Side-chain swaps in a nanobody against a LysR substrate-binding domain

The target was a LysR substrate-binding domain-containing protein from Enterobacteriaceae.

Target sequence: MRRGKLDAALVALPLETSGLSVTPLGWQESMIVALPALWPEAALLSLSLKSLSHRPLFWFKRERNPAFFDYTRHIFSHAGYSPACIEEPLEHDVLLARIAQGDGLSLLPASFSAIQRRGVIFLPLTDTELRISTGLLMLPENVKKLAWLQTVMAQSLINSD

Starting nanobody, numbered sequentially along the chain: EVQLQESGGGLVQAGGSLRLSCAASGSLSNVLLAGWYRQAPGKQREVVAVIFSNDDTGYVDSVKGRFTISRDNAKNTVYLQMNSLKPEDTAVYYCNVELSKNGGNTEWGKGTLVTVSS

A model of the two together, with the target as the first chain:
Amino acid sequence: MRRGKLDAALVALPLETSGLSVTPLGWQESMIVALPALWPEAALLSLSLKSLSHRPLFWFKRERNPAFFDYTRHIFSHAGYSPACIEEPLEHDVLLARIAQGDGLSLLPASFSAIQRRGVIFLPLTDTELRISTGLLMLPENVKKLAWLQTVMAQSLINSD
Amino acid sequence: EVQLQESGGGLVQAGGSLRLSCAASGSLSNVLLAGWYRQAPGKQREVVAVIFSNDDTGYVDSVKGRFTISRDNAKNTVYLQMNSLKPEDTAVYYCNVELSKNGGNTEWGKGTLVTVSS
Repeated sequence: MRRGKLDAALVALPLETSGLSVTPLGWQESMIVALPALWPEAALLSLSLKSLSHRPLFWFKRERNPAFFDYTRHIFSHAGYSPACIEEPLEHDVLLARIAQGDGLSLLPASFSAIQRRGVIFLPLTDTELRISTGLLMLPENVKKLAWLQTVMAQSLINSD
Repeated sequence: EVQLQESGGGLVQAGGSLRLSCAASGSLSNVLLAGWYRQAPGKQREVVAVIFSNDDTGYVDSVKGRFTISRDNAKNTVYLQMNSLKPEDTAVYYCNVELSKNGGNTEWGKGTLVTVSS
């Protein structure tokens, strides 16, 4: 969003936003594990967070989204999940390439599994508490200009099964 | 340096059972993940079952409900109990462990042959 070229962005909630507009889209989805295909875990049907603490986790820095970071930290603690974290690359393609190389795993919204990468496997978590809600983030000056987008996106998600 | 030796394979009729053992030359208390793998003729080695440091287990779909991985840290041994064996389970079975320090894996052993006759 604040990269200087975008009018709006999809973001994970909760999000602390000073000076920005956030519209919840009413959409929740589970998180999924993206892991190297070369790992023995990749042949399993599902994984639990507590079984993955021995693997490095690509994760964002708290300053990028303090509210969501603190939310997930609470979930991790409750699940007994305490991985060593590696700073997540900014570009998604770079993240998947590093996962394919065996550098670590990532937790992503389940919808991200639609974009496949050779050497990366996506597996569901047995932990149902870790979920992500999506919101539409805009600069305040764009709210009127893009109000139709908020309405269209909210209607599309409600009408999807 | 931890070395592993597999044993317990043999010839068994379909529907039978075998228990494989993987004896380690050193302590398994620092193991992050231990696994049983198998290689059938003409195929690549594949994972069969894993046991994590917290004793959670995972199985590939083809053996779930029939195979049980376990470990005994006092004996430095990892086991694979194989029940309801099928001819397609015929393979050389290997164990391998991932150590906690630096994440390295042990070298592959010679394995133990399991042959399931129909």

All structures and changes in binding described here came from a computer model's assessment of predicted interfaces, and none was measured.

The first variant, F52I in the nanobody's CDR2, was expected to reduce affinity sharply relative to the starting design. F52 had rested against three target residues, E41, S51 and H54, whereas with isoleucine the model could not place the nanobody reliably. Both side chains are hydrophobic, but a short, branched one probably could not cover the same area as a flat ring. The starting design remained the template, meaning the best design so far and the one on which the next swap was made.

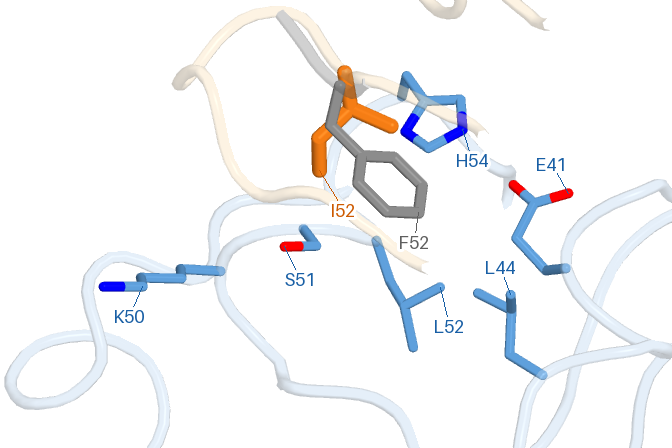
F52I laid onto the template's pose near target E41, S51 and H54, with the old side chain in gray, the new one in orange and target residues in blue. Here and below, any dashes link polar atoms that lie close in one sampled model; the discussion ignores those that don't recur across predictions.

E98M, in CDR3, also gave a much lower predicted affinity. The glutamate had formed a salt bridge with target R55, and the methionine variant had no dependable docking arrangement. Methionine is similar in length but uncharged, which suggested that the negative charge mattered here. E98 was kept.

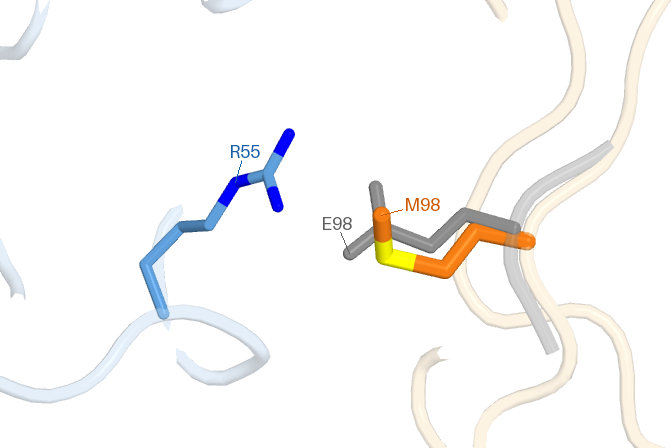
E98M laid onto the template's pose beside target R55.

F52N was expected to hurt. The small, polar asparagine only grazed target L44, in place of the ring's three contacts, and the nanobody shifted. Its E98 gained a hydrogen bond to target H54, but its D56 lost hydrogen bonds to target S48 and S51, and its framework residue V60 left target A43. The ring therefore seemed to position its neighbours as well as supply contacts of its own, and it stayed in the template.

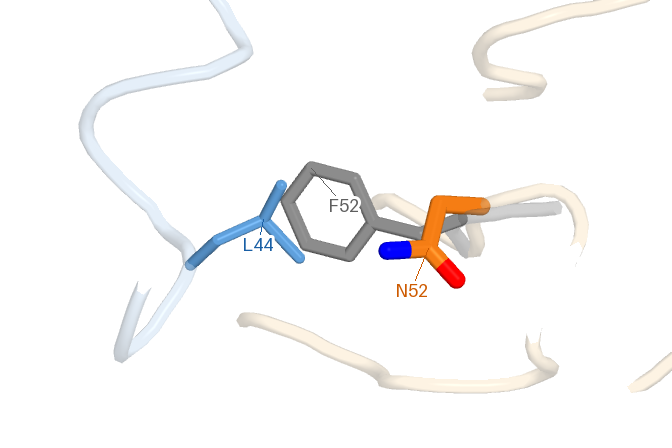
F52N near target L44, with the old binder laid onto the new pose.

With K101P in CDR3, predicted affinity was higher. The lysine had made no lasting contact, while the proline lay against target P56 and formed a backbone hydrogen bond to target R55. Proline restricts the backbone and may have held the loop in a suitable shape; removing a positive charge near an arginine may also have contributed. Although nanobody D56 lost its hydrogen bond to target S48, this variant became the template.

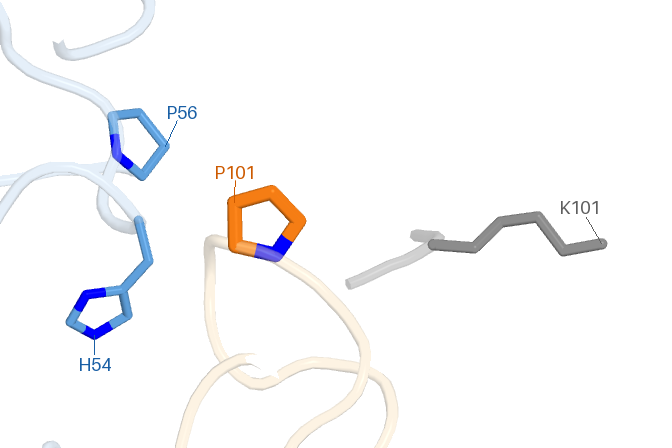
K101P near target H54 and P56, with the old binder laid onto the new pose.

S53P, in CDR2, was expected to enhance affinity further. The serine had no consistent partner, but the proline ring settled against target H54, while L32 in the nanobody's CDR1 lost its contact with that histidine. A compact, nonpolar ring can pack well on an imidazole, and a stiffer loop was another possible benefit. The template now carried both prolines.

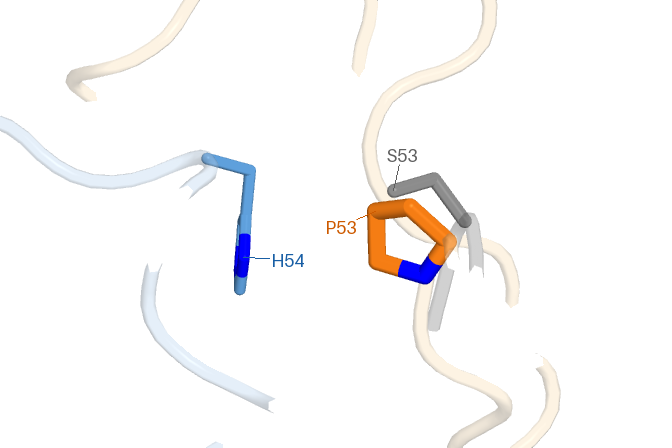
S53P beside target H54.

N54T left predicted affinity about the same. The nanobody's asparagine had hydrogen-bonded to the backbone of target K50, and threonine packed against that lysine instead. Nanobody D56 also lost its hydrogen bond to target S51. The new packing may have offset these losses, but with no clear gain the template kept N54.

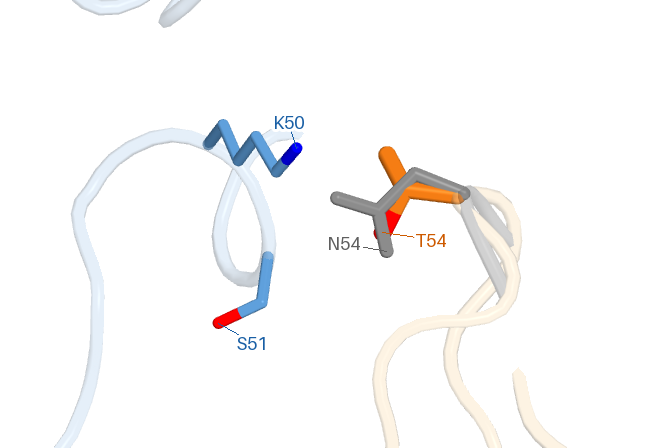
N54T beside target K50 and S51.

The double swap N54Y+E98Y was expected to hurt badly. It replaced both the hydrogen-bond partner of the target K50 backbone and the salt-bridge partner of target R55 with bulky rings, and no trustworthy complex emerged. Losing the charge at nanobody position 98 could have been enough, given E98M, but the two effects could not be separated. Neither swap was retained.

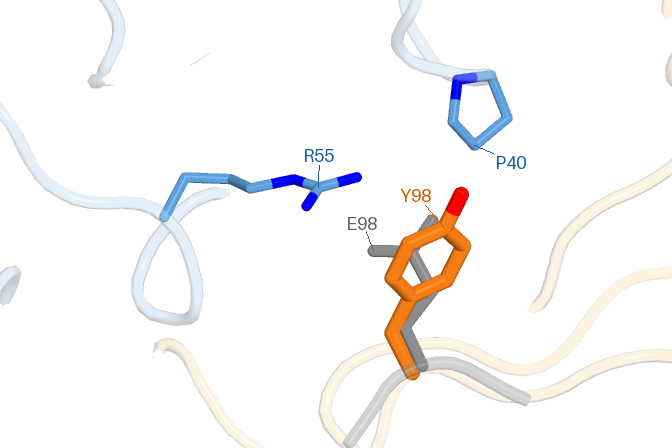
E98Y, from N54Y+E98Y, laid onto the template's pose near target P40 and R55.

For S100T in CDR3, predicted affinity was essentially unchanged. The serine had only brushed target R55, and threonine made no persistent contact. So slight an interaction was apparently dispensable, and the template stayed as it was.

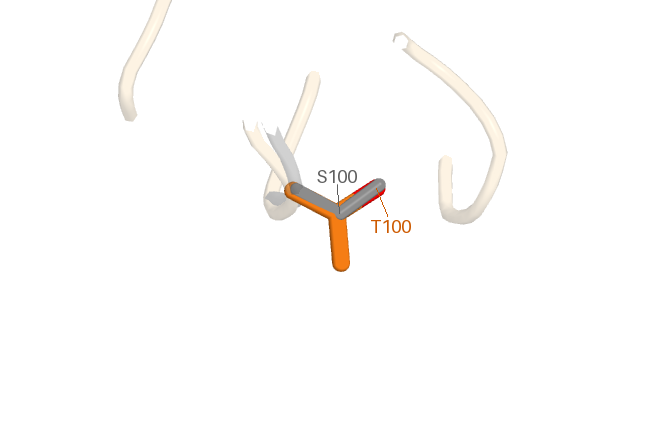
S100T, with no target residue close enough to be drawn.

Y59F, in CDR2, was expected neither to help nor to hurt. Tyrosine and phenylalanine each made only glancing contact with target L44. The hydroxyl group that distinguishes them seemed to do little for the interface, and the swap was not taken up.

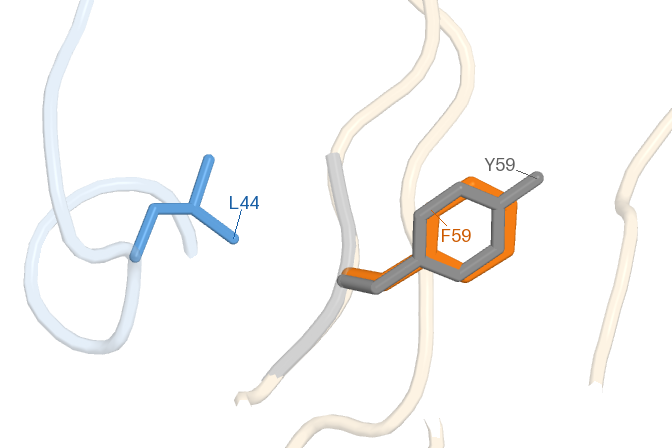
Y59F near target L44.

Y59R likewise made little difference to predicted affinity. Arginine skimmed target L44 just as tyrosine had. That a flexible, charged side chain could stand in for an aromatic one suggested a position at the edge of the interface, with few chemical demands. Y59 remained.

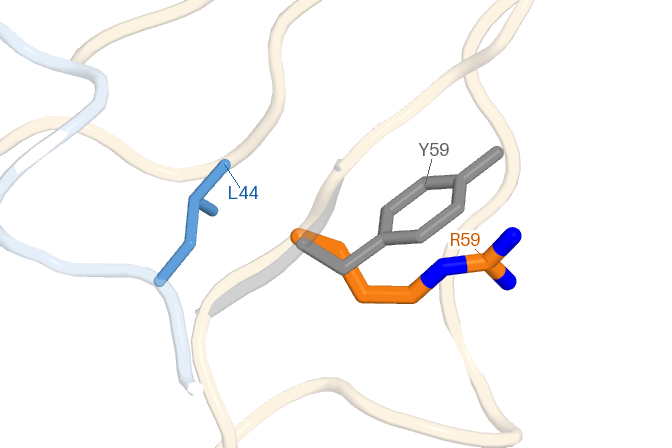
Y59R near target L44.

Predicted affinity fell steeply with P53K+G58T, both in CDR2. In the template, P53 lay on target H54 and G58 was just in touch with target L44; the variant could not be docked with confidence. Lysine gave up the proline's compact ring and rigidity, while threonine added a branched side chain where there had been none. Either or both could have been responsible, and the pair was dropped.

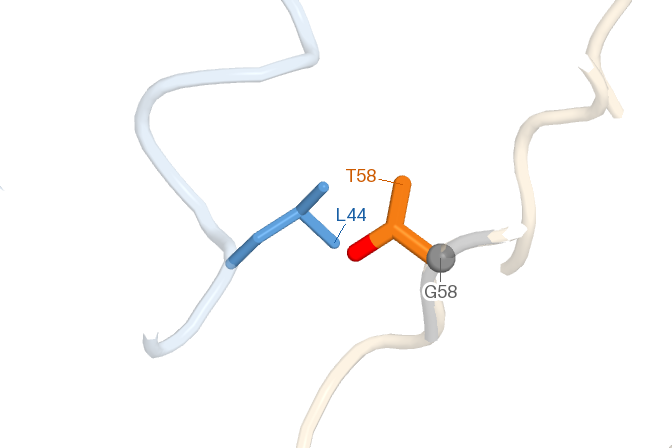
G58T, from P53K+G58T, laid onto the template's pose near target L44.

G58A on its own was expected to reduce affinity. Alanine packed on target L44 more fully than glycine had, so the contacts alone did not explain the loss. Perhaps the methyl group hindered a close approach, or the nanobody backbone needed glycine's flexibility. An added contact was no guarantee of a better design, and G58 stayed.

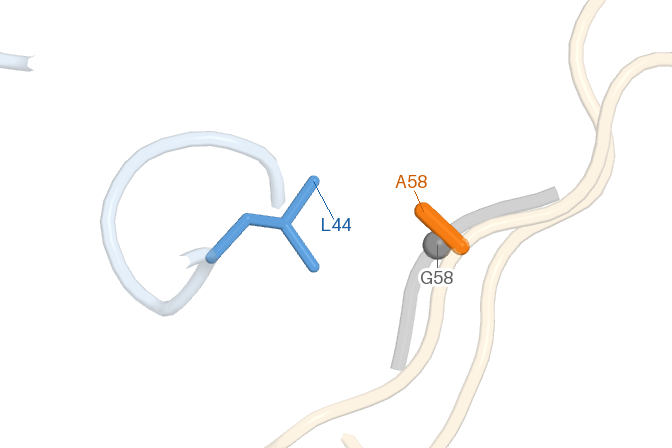
G58A beside target L44.

F52L+N54L had a far lower predicted affinity than the template. There, F52 touched target E41, L44, S51 and H54, and N54 bonded to the backbone of target K50. With two leucines the binding arrangement became uncertain. The result agreed with the earlier losses on replacing F52, although the missing amide at nanobody position 54 might have added to it. Both swaps were set aside.

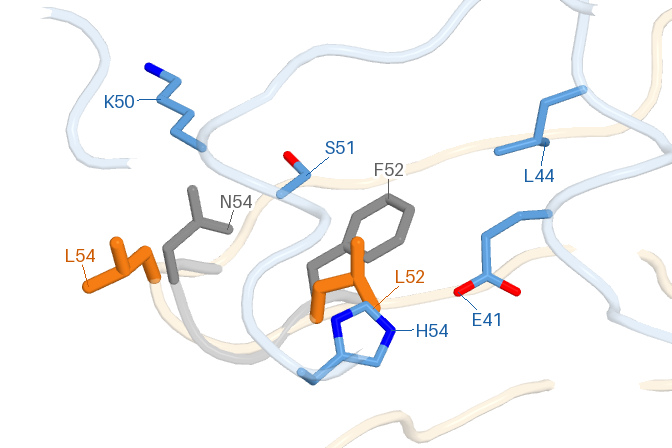
F52L+N54L laid onto the template's pose near target E41, L44, K50, S51 and H54.

D55G+N105E, one swap in CDR2 and one in CDR3, was expected to help. Neither position had a stable contact with the target before or after, so direct interactions offered no explanation. Glycine might have eased the CDR2 turn, or moving a negative charge between loops might have been favourable, but neither swap was tried alone. Both entered the template.

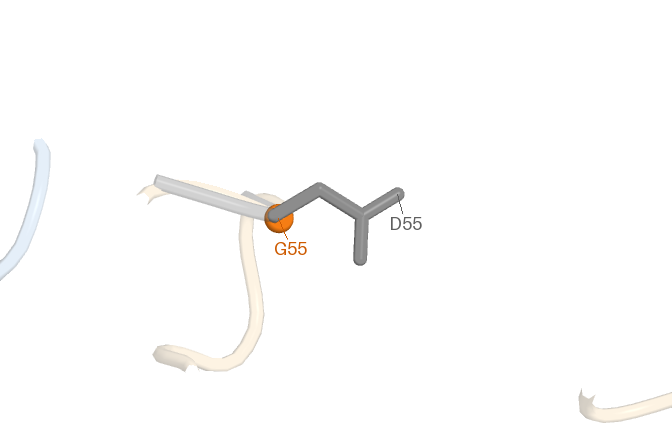
D55G, from D55G+N105E, with no target residue close enough to be drawn.

N54F+G58S was expected to reduce affinity greatly. Phenylalanine lay against target K50 in place of the asparagine's hydrogen bond, and serine pressed on target L44. Meanwhile nanobody D56 lost its salt bridge with target K50. The large ring may have disturbed that charge pair, and serine may have shared alanine's drawback at position 58, but the blame could not be assigned to either. The template was unchanged.

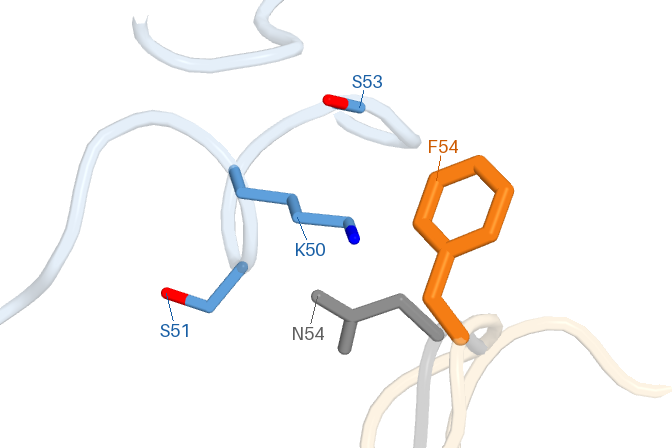
N54F, from N54F+G58S, near target K50, S51 and S53.

Predicted affinity was lower for P53D+Y59W. Aspartate kept only a faint contact with target H54, where proline had packed, and tryptophan grazed target L44 much as tyrosine had. Since nanobody position 59 had tolerated two other swaps, losing the proline was the likelier cause, though tryptophan was never tested alone. This pair was not kept.

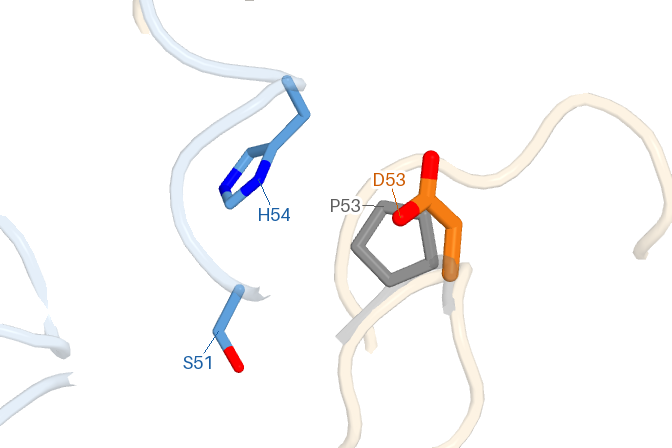
P53D, from P53D+Y59W, near target S51 and H54.

The best design overall was thus S53P+D55G+K101P+N105E, with a confidently modelled interface and a predicted affinity far higher than that of the starting nanobody.

Final sequence: EVQLQESGGGLVQAGGSLRLSCAASGSLSNVLLAGWYRQAPGKQREVVAVIFPNGDTGYVDSVKGRFTISRDNAKNTVYLQMNSLKPEDTAVYYCNVELSPNGGETEWGKGTLVTVSS

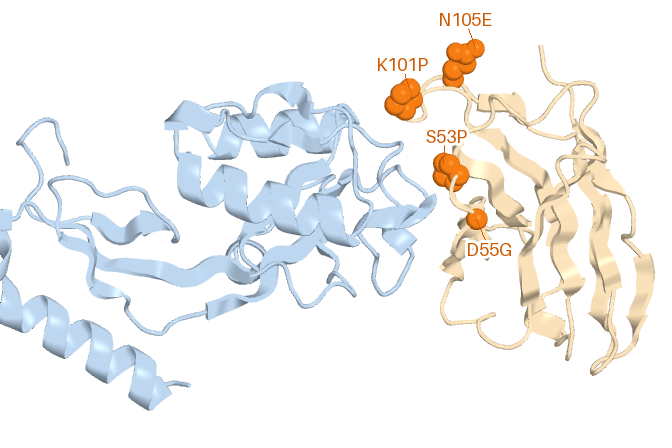
The final complex, with the target in pale blue, the nanobody in pale orange and the side chains that differ from the start as orange spheres.

Against this target, the predictions favoured an aromatic ring at nanobody position 52, spanning target E41, S51 and H54, and acidic side chains facing the target's positive charges: E98 opposite R55, and D56 opposite K50 with a hydrogen bond to S51. Of those two acids, only E98 was tested by replacement. They also favoured proline at nanobody positions 53 and 101, the first against target H54 and the second against target P56 and R55. G55 and E105 were favoured as a pair, for reasons that remained unclear.

Other modelled contacts in the final design were never probed directly. Nanobody L33, V47 and V50 surrounded target P40, and nanobody L32 again touched target H54. Nanobody V60 and D61 met target A43 and L45 respectively, and nanobody N102 made a backbone hydrogen bond to target W39.

Elsewhere on the nanobody, the predictions favoured glycine at position 58 and accepted a small polar residue, asparagine or threonine, at 54, while positions 59 and 100 tolerated the single swaps tried. They argued against replacing the ring at 52 with a smaller side chain, removing the charge at 98, or adding a side chain at 58. Large hydrophobic residues at 54 and charged ones at 53 also looked unfavourable, although that evidence came only from double swaps.